Editing a minibinder against a DUF4019 domain-containing protein

The target is a DUF4019 domain-containing protein from Undibacterium.

Target sequence: MRRWISCMAISLSLLSGTALAADQNTHEAADRWVQTIDQGNFGQSWKDADAGFQANVSEIQWTQTLQQIAAQTGKMLKREFKSEEVKSDLPGAPAGKFKFVVYQTAFEKAPQVTETVVLIETKDGSWKVTGYFLK

Starting binder sequence: SIYINIILPMPKKYAKEVNKLFVKLVIAIDEKNDEEYRKTAEETFSIIKKDKDAVENFEELVKIFFKDEENYEELMEILQKAKKKILSQ

The two are predicted to dock like this:
């Protein structure tokens, strides 16, 4: 049939379905965002984040921070989803829902890292990253 | 241990400064350094004390991030003492 066969989804549906699948599960937006980091696409992870995130850190500073972390951690080996929590209308924060997604992640040089991704719900019901924490 | 910049859902007016202090707070909690935790909490409250919403926001974020800590009740007690001390000034 066409080059479409190399995609997981049927022709147009595979590309649209991949994007839709990422948006359909309760933490798919967080999953896709950390995978962008795993691939070394640090600038893209900034571009995909919420405007609030972008206003608090420059793309260059974010990229440099992630490069330093990657040198310390090495490659991601395994990521396990642990929990998520939704908080509505945090005092003093932008109005709307926030989601805190927690992973336990093993890297080559750091075998037990807790990753927390903070997301804000957009008006169309999708989620964008507005915070990230590693310990 | 590895720590990265935290971009907290915090009022924009305070976000940059409070984010830096929150990283210090996490380090103090991880190192079990109650004195540094208390000092950092007091510093944060000093910055935000005139903004009731920012104070509540900061307290809520501490609860969210540290709810599973073994010494959670002690951390909250120290936080409330720091709040009372600073907001009474």
């Amino acid at each position: 049939m066409r080059r479409w066969i190399s995609c997981m989804a049927i022709s147009l549906s595979l590309l649209s379905g991949t994007a839709l699948a990422a948006d359909q599960n309760t933490h798919e937006a967080a999953d896709r965002w950390v995978q962008t980091i795993d691939q070394g696409n640090f600038g893209q992870s900034w571009k995909d984040a919420d405007a609030g995130f972008q206003a608090n850190v420059s793309e260059i500073q974010w990229t440099q921070t992630l490069q330093q972390i990657a040198a310390q951690t090495g490659k991601m080996l395994k990521r396990e989803f642990k929990s998520e929590e939704v908080k509505s209308d945090l005092p003093g924060a932008p109005a709307g829902k926030f989601k805190f997604v927690v992973y336990q992640t093993a890297f080559e040089k750091a075998p037990q890292v807790t990753e927390t991704v903070v997301l804000i719900e957009t008006k169309d019901g999708s989620w964008k990253v507005t915070g990230y924490f590693l310990k | 241990s590895i720590y990265i910049n935290i971009i907290l859902p915090m009022p924009k007016k305070y976000a940059k400064e409070v984010n830096k202090l929150f990283v210090k707070l996490v380090i103090a909690i991880d190192e079990k350094n109650d004195e540094e935790y208390r000092k950092t909490a007091e510093e944060t409250f000093s910055i935000i004390k005139k903004d009731k919403d920012a104070v509540e926001n900061f307290e809520e974020l501490v609860k969210i991030f540290f709810k599973d800590e073994e010494n959670y009740e002690e951390l909250m007690e120290i936080l409330q003492k720091a709040k009372k001390k600073i907001l009474s000034q």

Every structure here is a computed model of binder and target together, so every outcome is a prediction rather than a measurement.

1. What does I7P do in a binder loop, where Ile7 rests against target Phe53, Asn56 and Val57? It is predicted to be neutral, and the starting design remains the incumbent. Proline keeps only Asn56, which suggests that isoleucine's hydrophobic contacts bring little net benefit here.

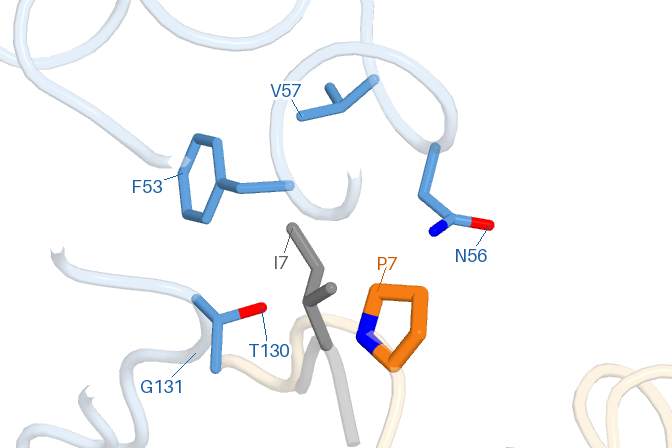
I7P near target Phe53, Asn56 and Val57, with the old side chain gray, the new one orange and target residues blue. Each close-up shows one of several predicted models, with close polar atoms joined by dashes; the text follows the consensus of the predictions, so the two can differ.

2. Does N19V matter in the binder's first helix, where Asn19 has no lasting contact with the target? The candidate ranks level with the incumbent and is set aside. Valine finds no steady partner either, probably because the position lies outside the interface.

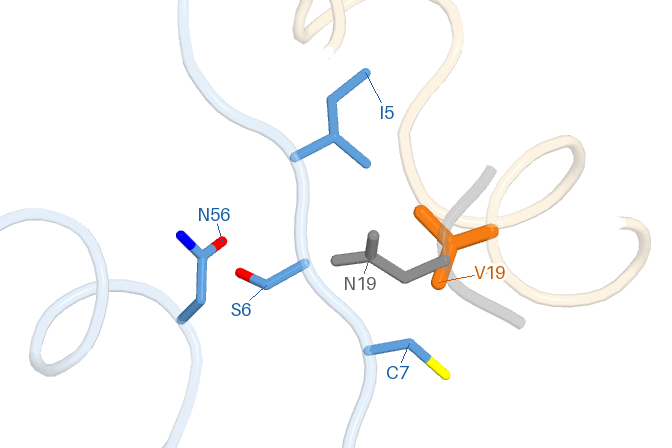
N19V, shown with target Ile5, Ser6, Cys7 and Asn56.

3. What about P9K, where the binder's loop residue Pro9 sits against target Leu90, Phe98 and Val118? Predicted affinity falls steeply, so proline stays. The complex cannot be modelled reliably, leaving the new contacts unknown, but a long, charged side chain plausibly suits this hydrophobic patch poorly.

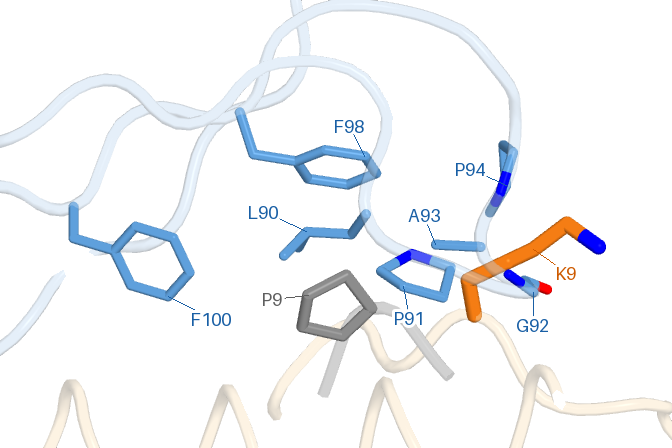
P9K laid onto the incumbent's pose, near target Leu90, Phe98 and Phe100.

4. What if G replaces the side chain that meets target Phe53, Asn56 and Val57, giving the binder edit I7G? Computed binding goes up sharply, and this candidate becomes the incumbent. Gly7 only grazes the target, but the binder's adjoining strand gains backbone hydrogen bonds, from Ile4 to target Leu134 and from Ile6 to target Tyr132, while binder Asn5 meets target Phe133. Glycine's small size and backbone freedom probably let the strands pair more fully than isoleucine or proline allows.

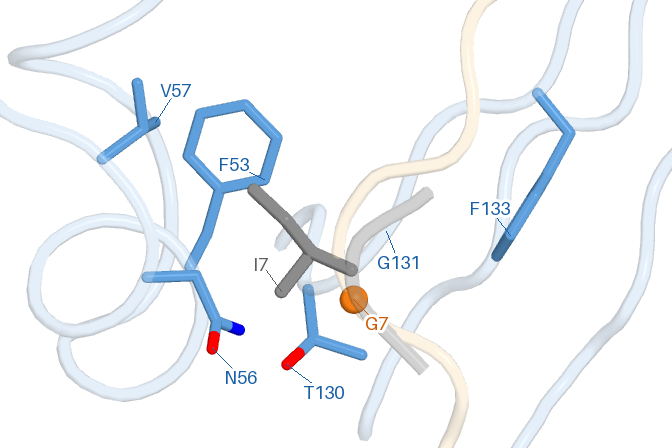
I7G beside target Phe53, Asn56, Val57, Thr130, Gly131 and Phe133.

5. How does I4L fare in that strand, where binder Ile4 touches target Thr65, Ile69, Tyr132 and Leu134? It ranks higher and joins I7G in the incumbent. Leucine trades Thr65 for target Trp62 and keeps the backbone bond, while binder Ile2 shifts from target Ile69 to Thr73. Branching farther from the backbone may fit this partly aromatic surface better.

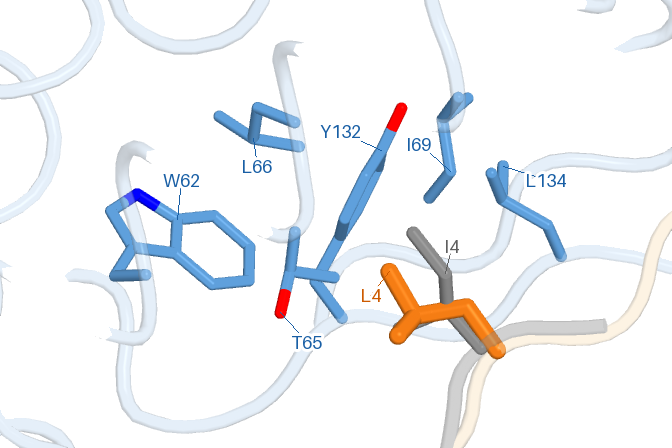
I4L among target Trp62, Thr65, Ile69, Tyr132 and Leu134.

6. What follows from reversing a charge with D53K in the binder's third helix, where Asp53 touches target Pro91? Predicted affinity holds steady, and aspartate stays. Lysine keeps Pro91 and adds target Gly92. Neither is charged, which may explain the indifference.

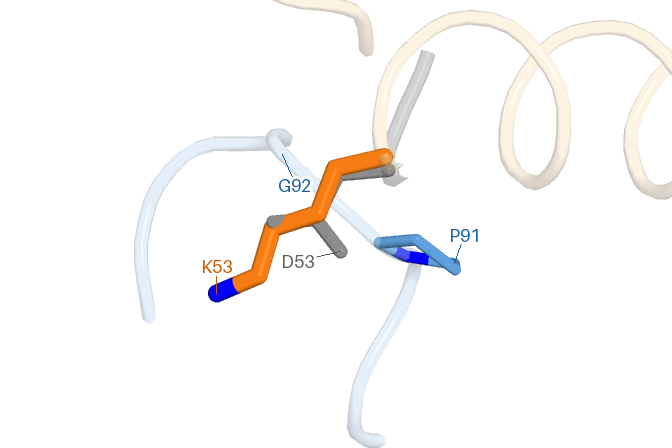
D53K beside target Pro91 and Gly92.

7. Binder Ile6 leans on target Phe53 and bonds to the backbone of target Tyr132, so what does the smaller side chain of I6V do? The edit is predicted to be neutral, leaving the incumbent in place. Valine keeps both interactions and also meets target Trp62, apparently serving as an equivalent strand residue.

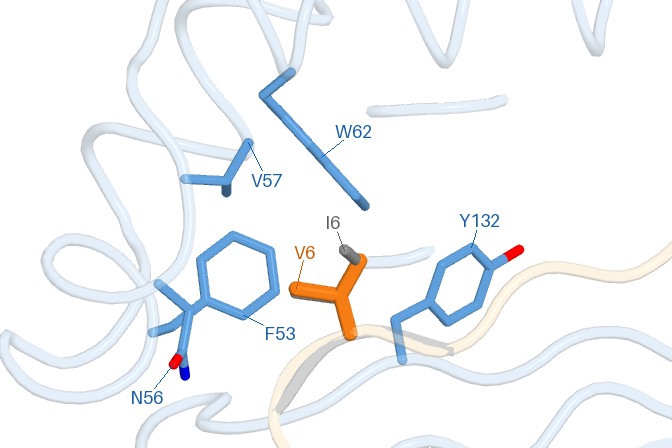
I6V near target Phe53, Trp62 and Tyr132.

8. What happens when L8F puts a ring in the binder loop, where Leu8 contacts target Phe133? The candidate ranks far lower and is dropped. Phenylalanine holds no stable contact with the target. The bulkier ring may not fit where leucine does, and could disturb the loop.

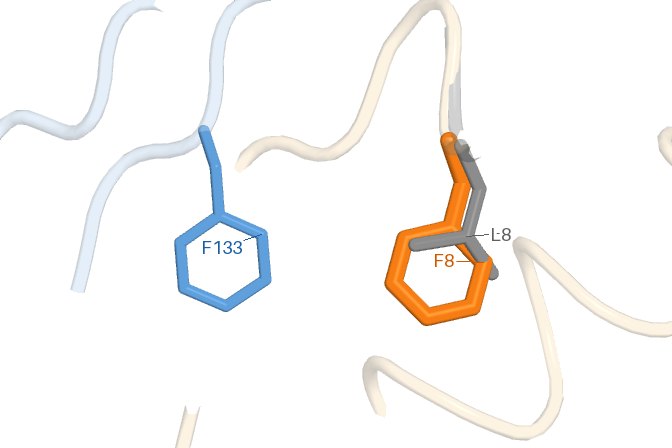
L8F beside target Phe133.

9. Does K32G register, given that the binder's loop residue Lys32 has no regular partner on the target? Computed binding is essentially unchanged, and the edit is not kept. Glycine also makes no steady contact, so the site is probably too remote to matter.

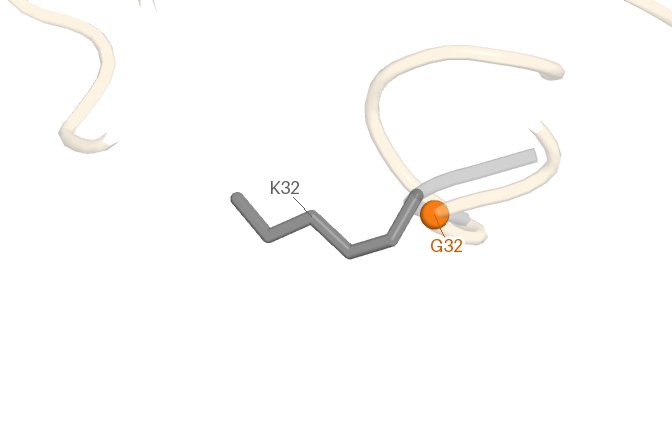
K32G, with no target residue close enough to draw.

10. How do I2N and L4F fare together, when binder Ile2 touches target Thr73 and Leu134, and binder Leu4 touches target Trp62, Ile69, Tyr132 and Leu134? The pair is predicted to be strongly deleterious, and the incumbent stands. Asparagine merely brushes the target, while phenylalanine keeps leucine's partners and adds target Thr65. Lost hydrophobic packing at position 2 or crowding at position 4 could be responsible, but neither edit is tested alone.

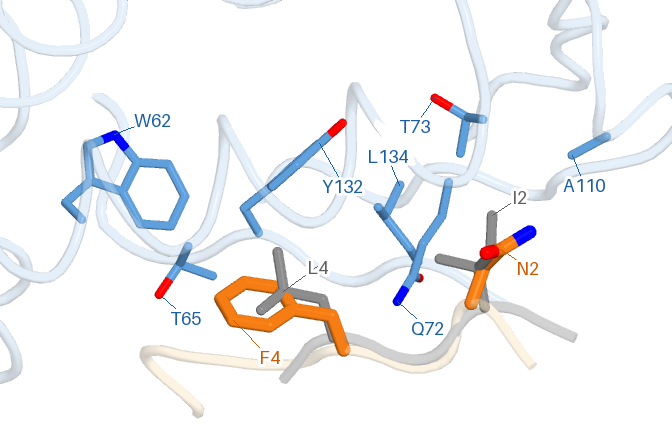
I2N and L4F with target Trp62, Thr65, Thr73, Tyr132 and Leu134.

11. What does F65Q do in the binder's third helix, where Phe65 lies against target Phe100, Thr116 and Phe133? Computed binding goes down sharply, so phenylalanine is retained. Glutamine reaches only Phe133. A polar amide is probably a poor substitute for a broad ring on this aromatic surface.

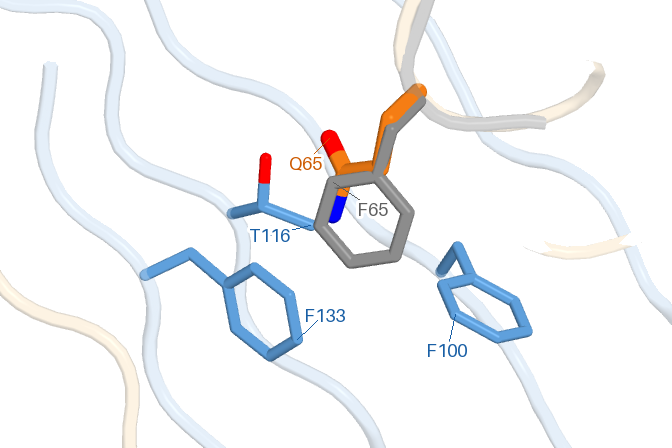
F65Q against target Phe100, Thr116 and Phe133.

12. What if I6L and D53E arrive together, changing binder side chains that touch target Phe53 and Pro91, respectively? The candidate ranks about the same, and neither edit is carried forward. The old contacts persist, with leucine adding target Val57 and Trp62, and glutamate adding target Gly92. Both sites seem to tolerate conservative changes, and extra contacts need not raise predicted affinity.

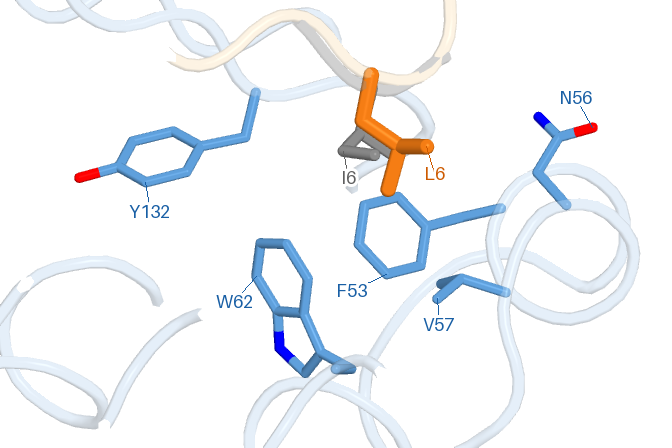
I6L near target Phe53, Val57, Trp62 and Tyr132.

13. Does the charge swap K12E count in the binder's first helix, where Lys12 makes no persistent target contact? It is predicted to be neutral, so lysine stays. Glutamate is likewise unengaged, presumably too far away for its charge to matter.

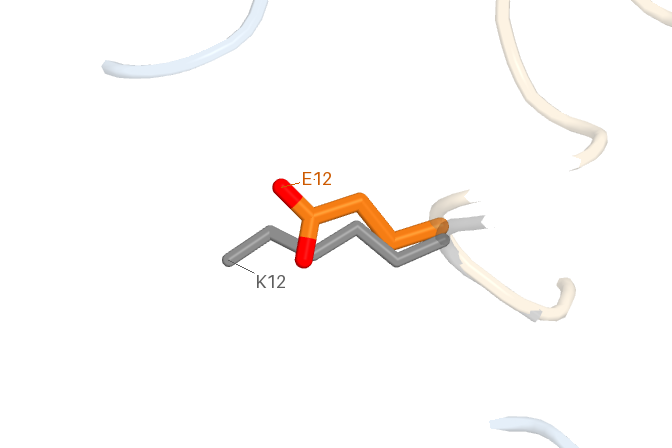
K12E, with no target residue within drawing range.

14. And D53E alone, at the binder aspartate that touches target Pro91? Predicted affinity hardly moves, and the incumbent is unchanged. Glutamate touches target Pro91 and Gly92, just as lysine does, suggesting that neither length nor sign of charge is decisive here.

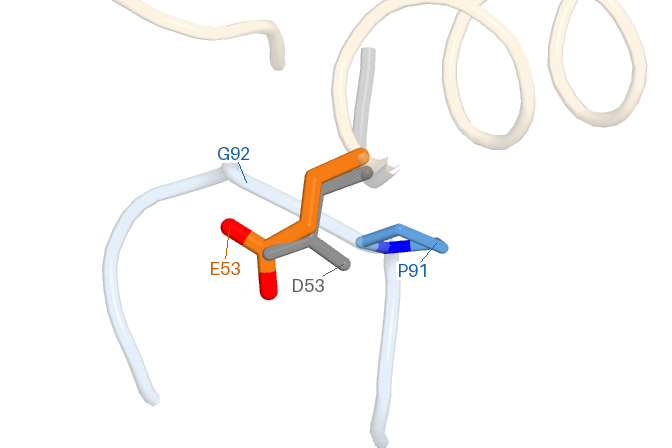
D53E beside target Pro91 and Gly92.

15. How does the hydrophobic edit P9L fare, now that binder Pro9 nestles against target Leu90, Phe98 and Phe100? It ranks far lower and is discarded. Leucine keeps only Phe98. Since both lysine and leucine lose heavily, the site likely depends on proline's compact ring or its restraint of the loop, beyond simple hydrophobicity.

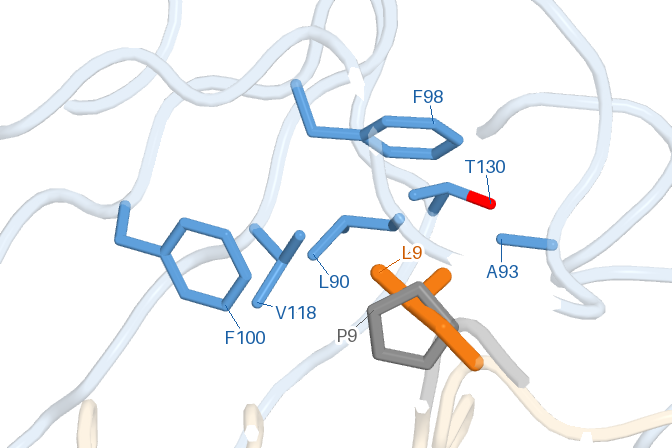
P9L among target Leu90, Phe98, Phe100 and Val118.

16. What comes of Y3L, just before the binder strand, where Tyr3 rests on target Lys135? Predicted affinity falls, and tyrosine stays. Leucine still touches Lys135, so the contacts do not explain the loss, although an aromatic face may suit a lysine better.

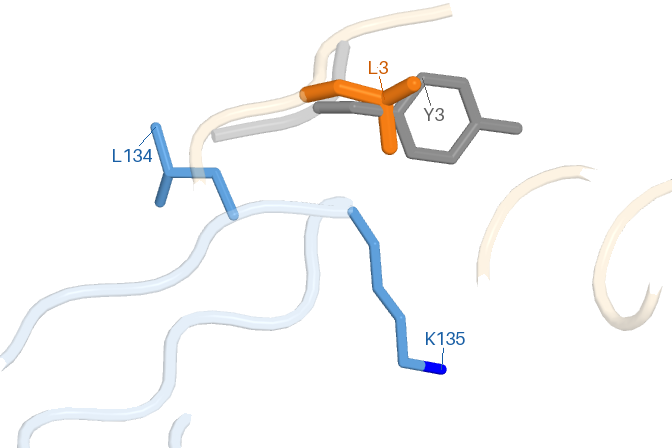
Y3L beside target Leu134 and Lys135.

17. Val26 in the binder's first helix also touches target Lys135, so what does V26K do? The edit is predicted to be deleterious and is left behind. The contact remains, but it now brings two positive side chains together, and repulsion or added bulk is a plausible cause.

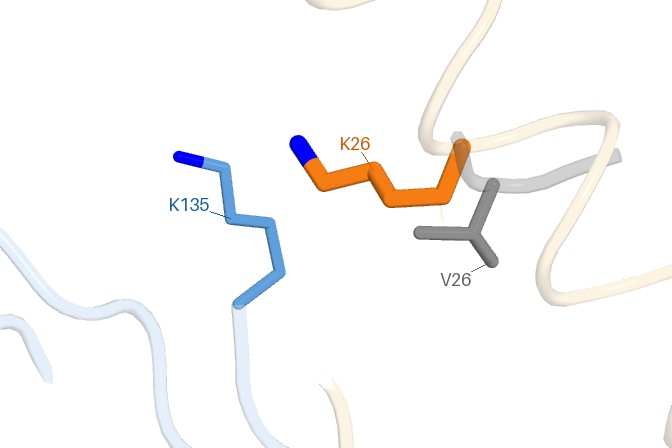
V26K beside target Lys135.

18. What about Y3F with G7K, where binder Tyr3 contacts target Lys135 and binder Gly7 skims target Asn56, Thr130, Gly131 and Phe133? Computed binding goes down a long way, and both edits are dropped. Phenylalanine only grazes target Ile69 and Leu134. Lysine meets target Gly52 and forms a backbone hydrogen bond with target Thr130, but binder Leu4 loses its backbone bond to target Leu134. Disturbed strand pairing is a likely reason, though the blame cannot be assigned to either edit.

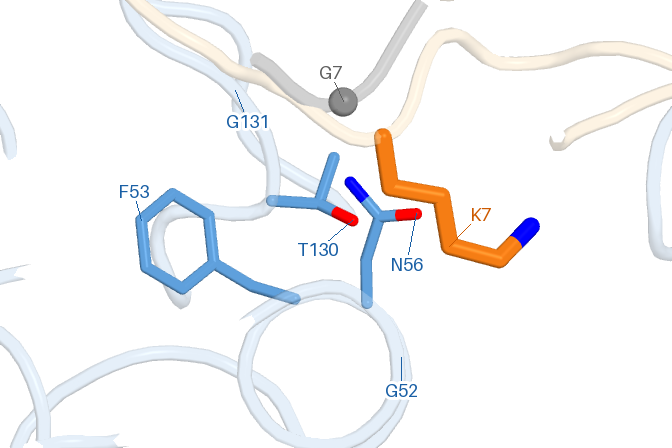
G7K near target Gly52, Phe53, Asn56, Thr130 and Gly131.

19. What happens when I6V and V26A shrink the binder side chains touching target Phe53 and Lys135, respectively? Predicted affinity rises, and both edits enter the incumbent. Valine contacts target Phe53, Val57 and Trp62, while alanine still touches Lys135. Binder Pro9, Phe22 and Asp30 gain target Val118, Phe133 and Lys135, respectively, although binder Leu8 loses Phe133. Because I6V alone is neutral, the gain points to V26A or the combination, perhaps because alanine lets the first helix settle closer.

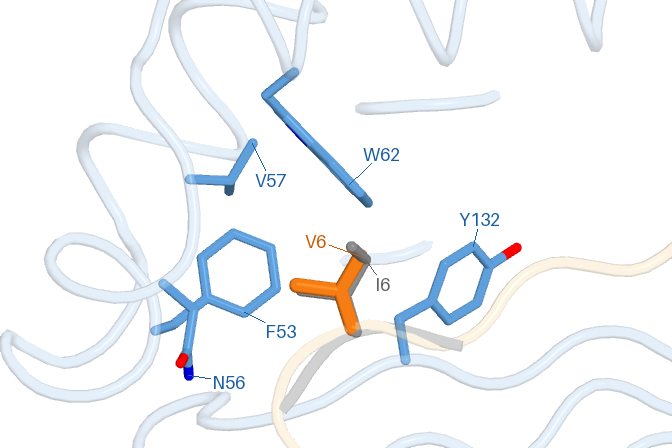
I6V with target Phe53, Val57, Trp62 and Tyr132.

The best design overall is candidate 19, which carries I4L, I6V, I7G and V26A, ranks far higher than the start and has a confidently predicted interface.

Final binder sequence: SIYLNVGLPMPKKYAKEVNKLFVKLAIAIDEKNDEEYRKTAEETFSIIKKDKDAVENFEELVKIFFKDEENYEELMEILQKAKKKILSQ

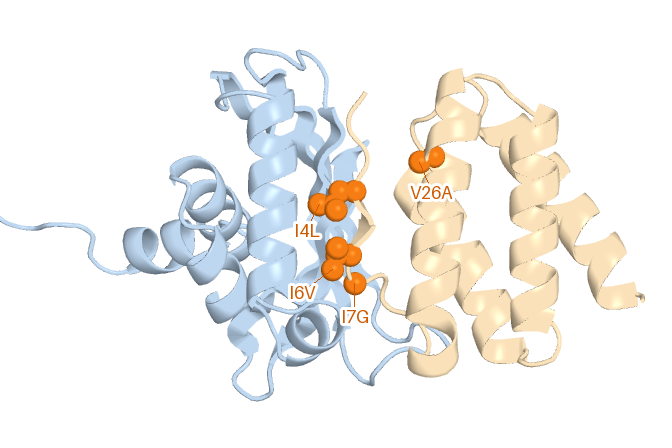
The whole final complex, with the target pale blue, the binder pale orange and the side chains that differ from the start as orange spheres.

What, then, does this target want from a binder? The predictions favor an extended segment whose backbone pairs with target Tyr132, Leu134 and Lys135, followed by glycine at binder position 7. Along that segment they favor tyrosine at position 3 and leucine at 4, facing target Trp62 and Ile69, while position 6 accepts valine, isoleucine or leucine. On the hydrophobic face around target Phe98, Phe100 and Phe133, they favor the binder's compact Pro9 and aromatic Phe65. A small residue at binder position 26, at least alongside Val6, suits the approach to target Lys135. In the final model that lysine forms salt bridges with binder Asp30 and Glu69, although no edit tests them.

Binder positions 12, 19, 32 and 53 are indifferent to the edits tried. The predictions argue against lysine or leucine at binder position 9, glutamine at 65, phenylalanine at 8, leucine at 3 and lysine at 26, and against the pairs I2N with L4F and Y3F with G7K.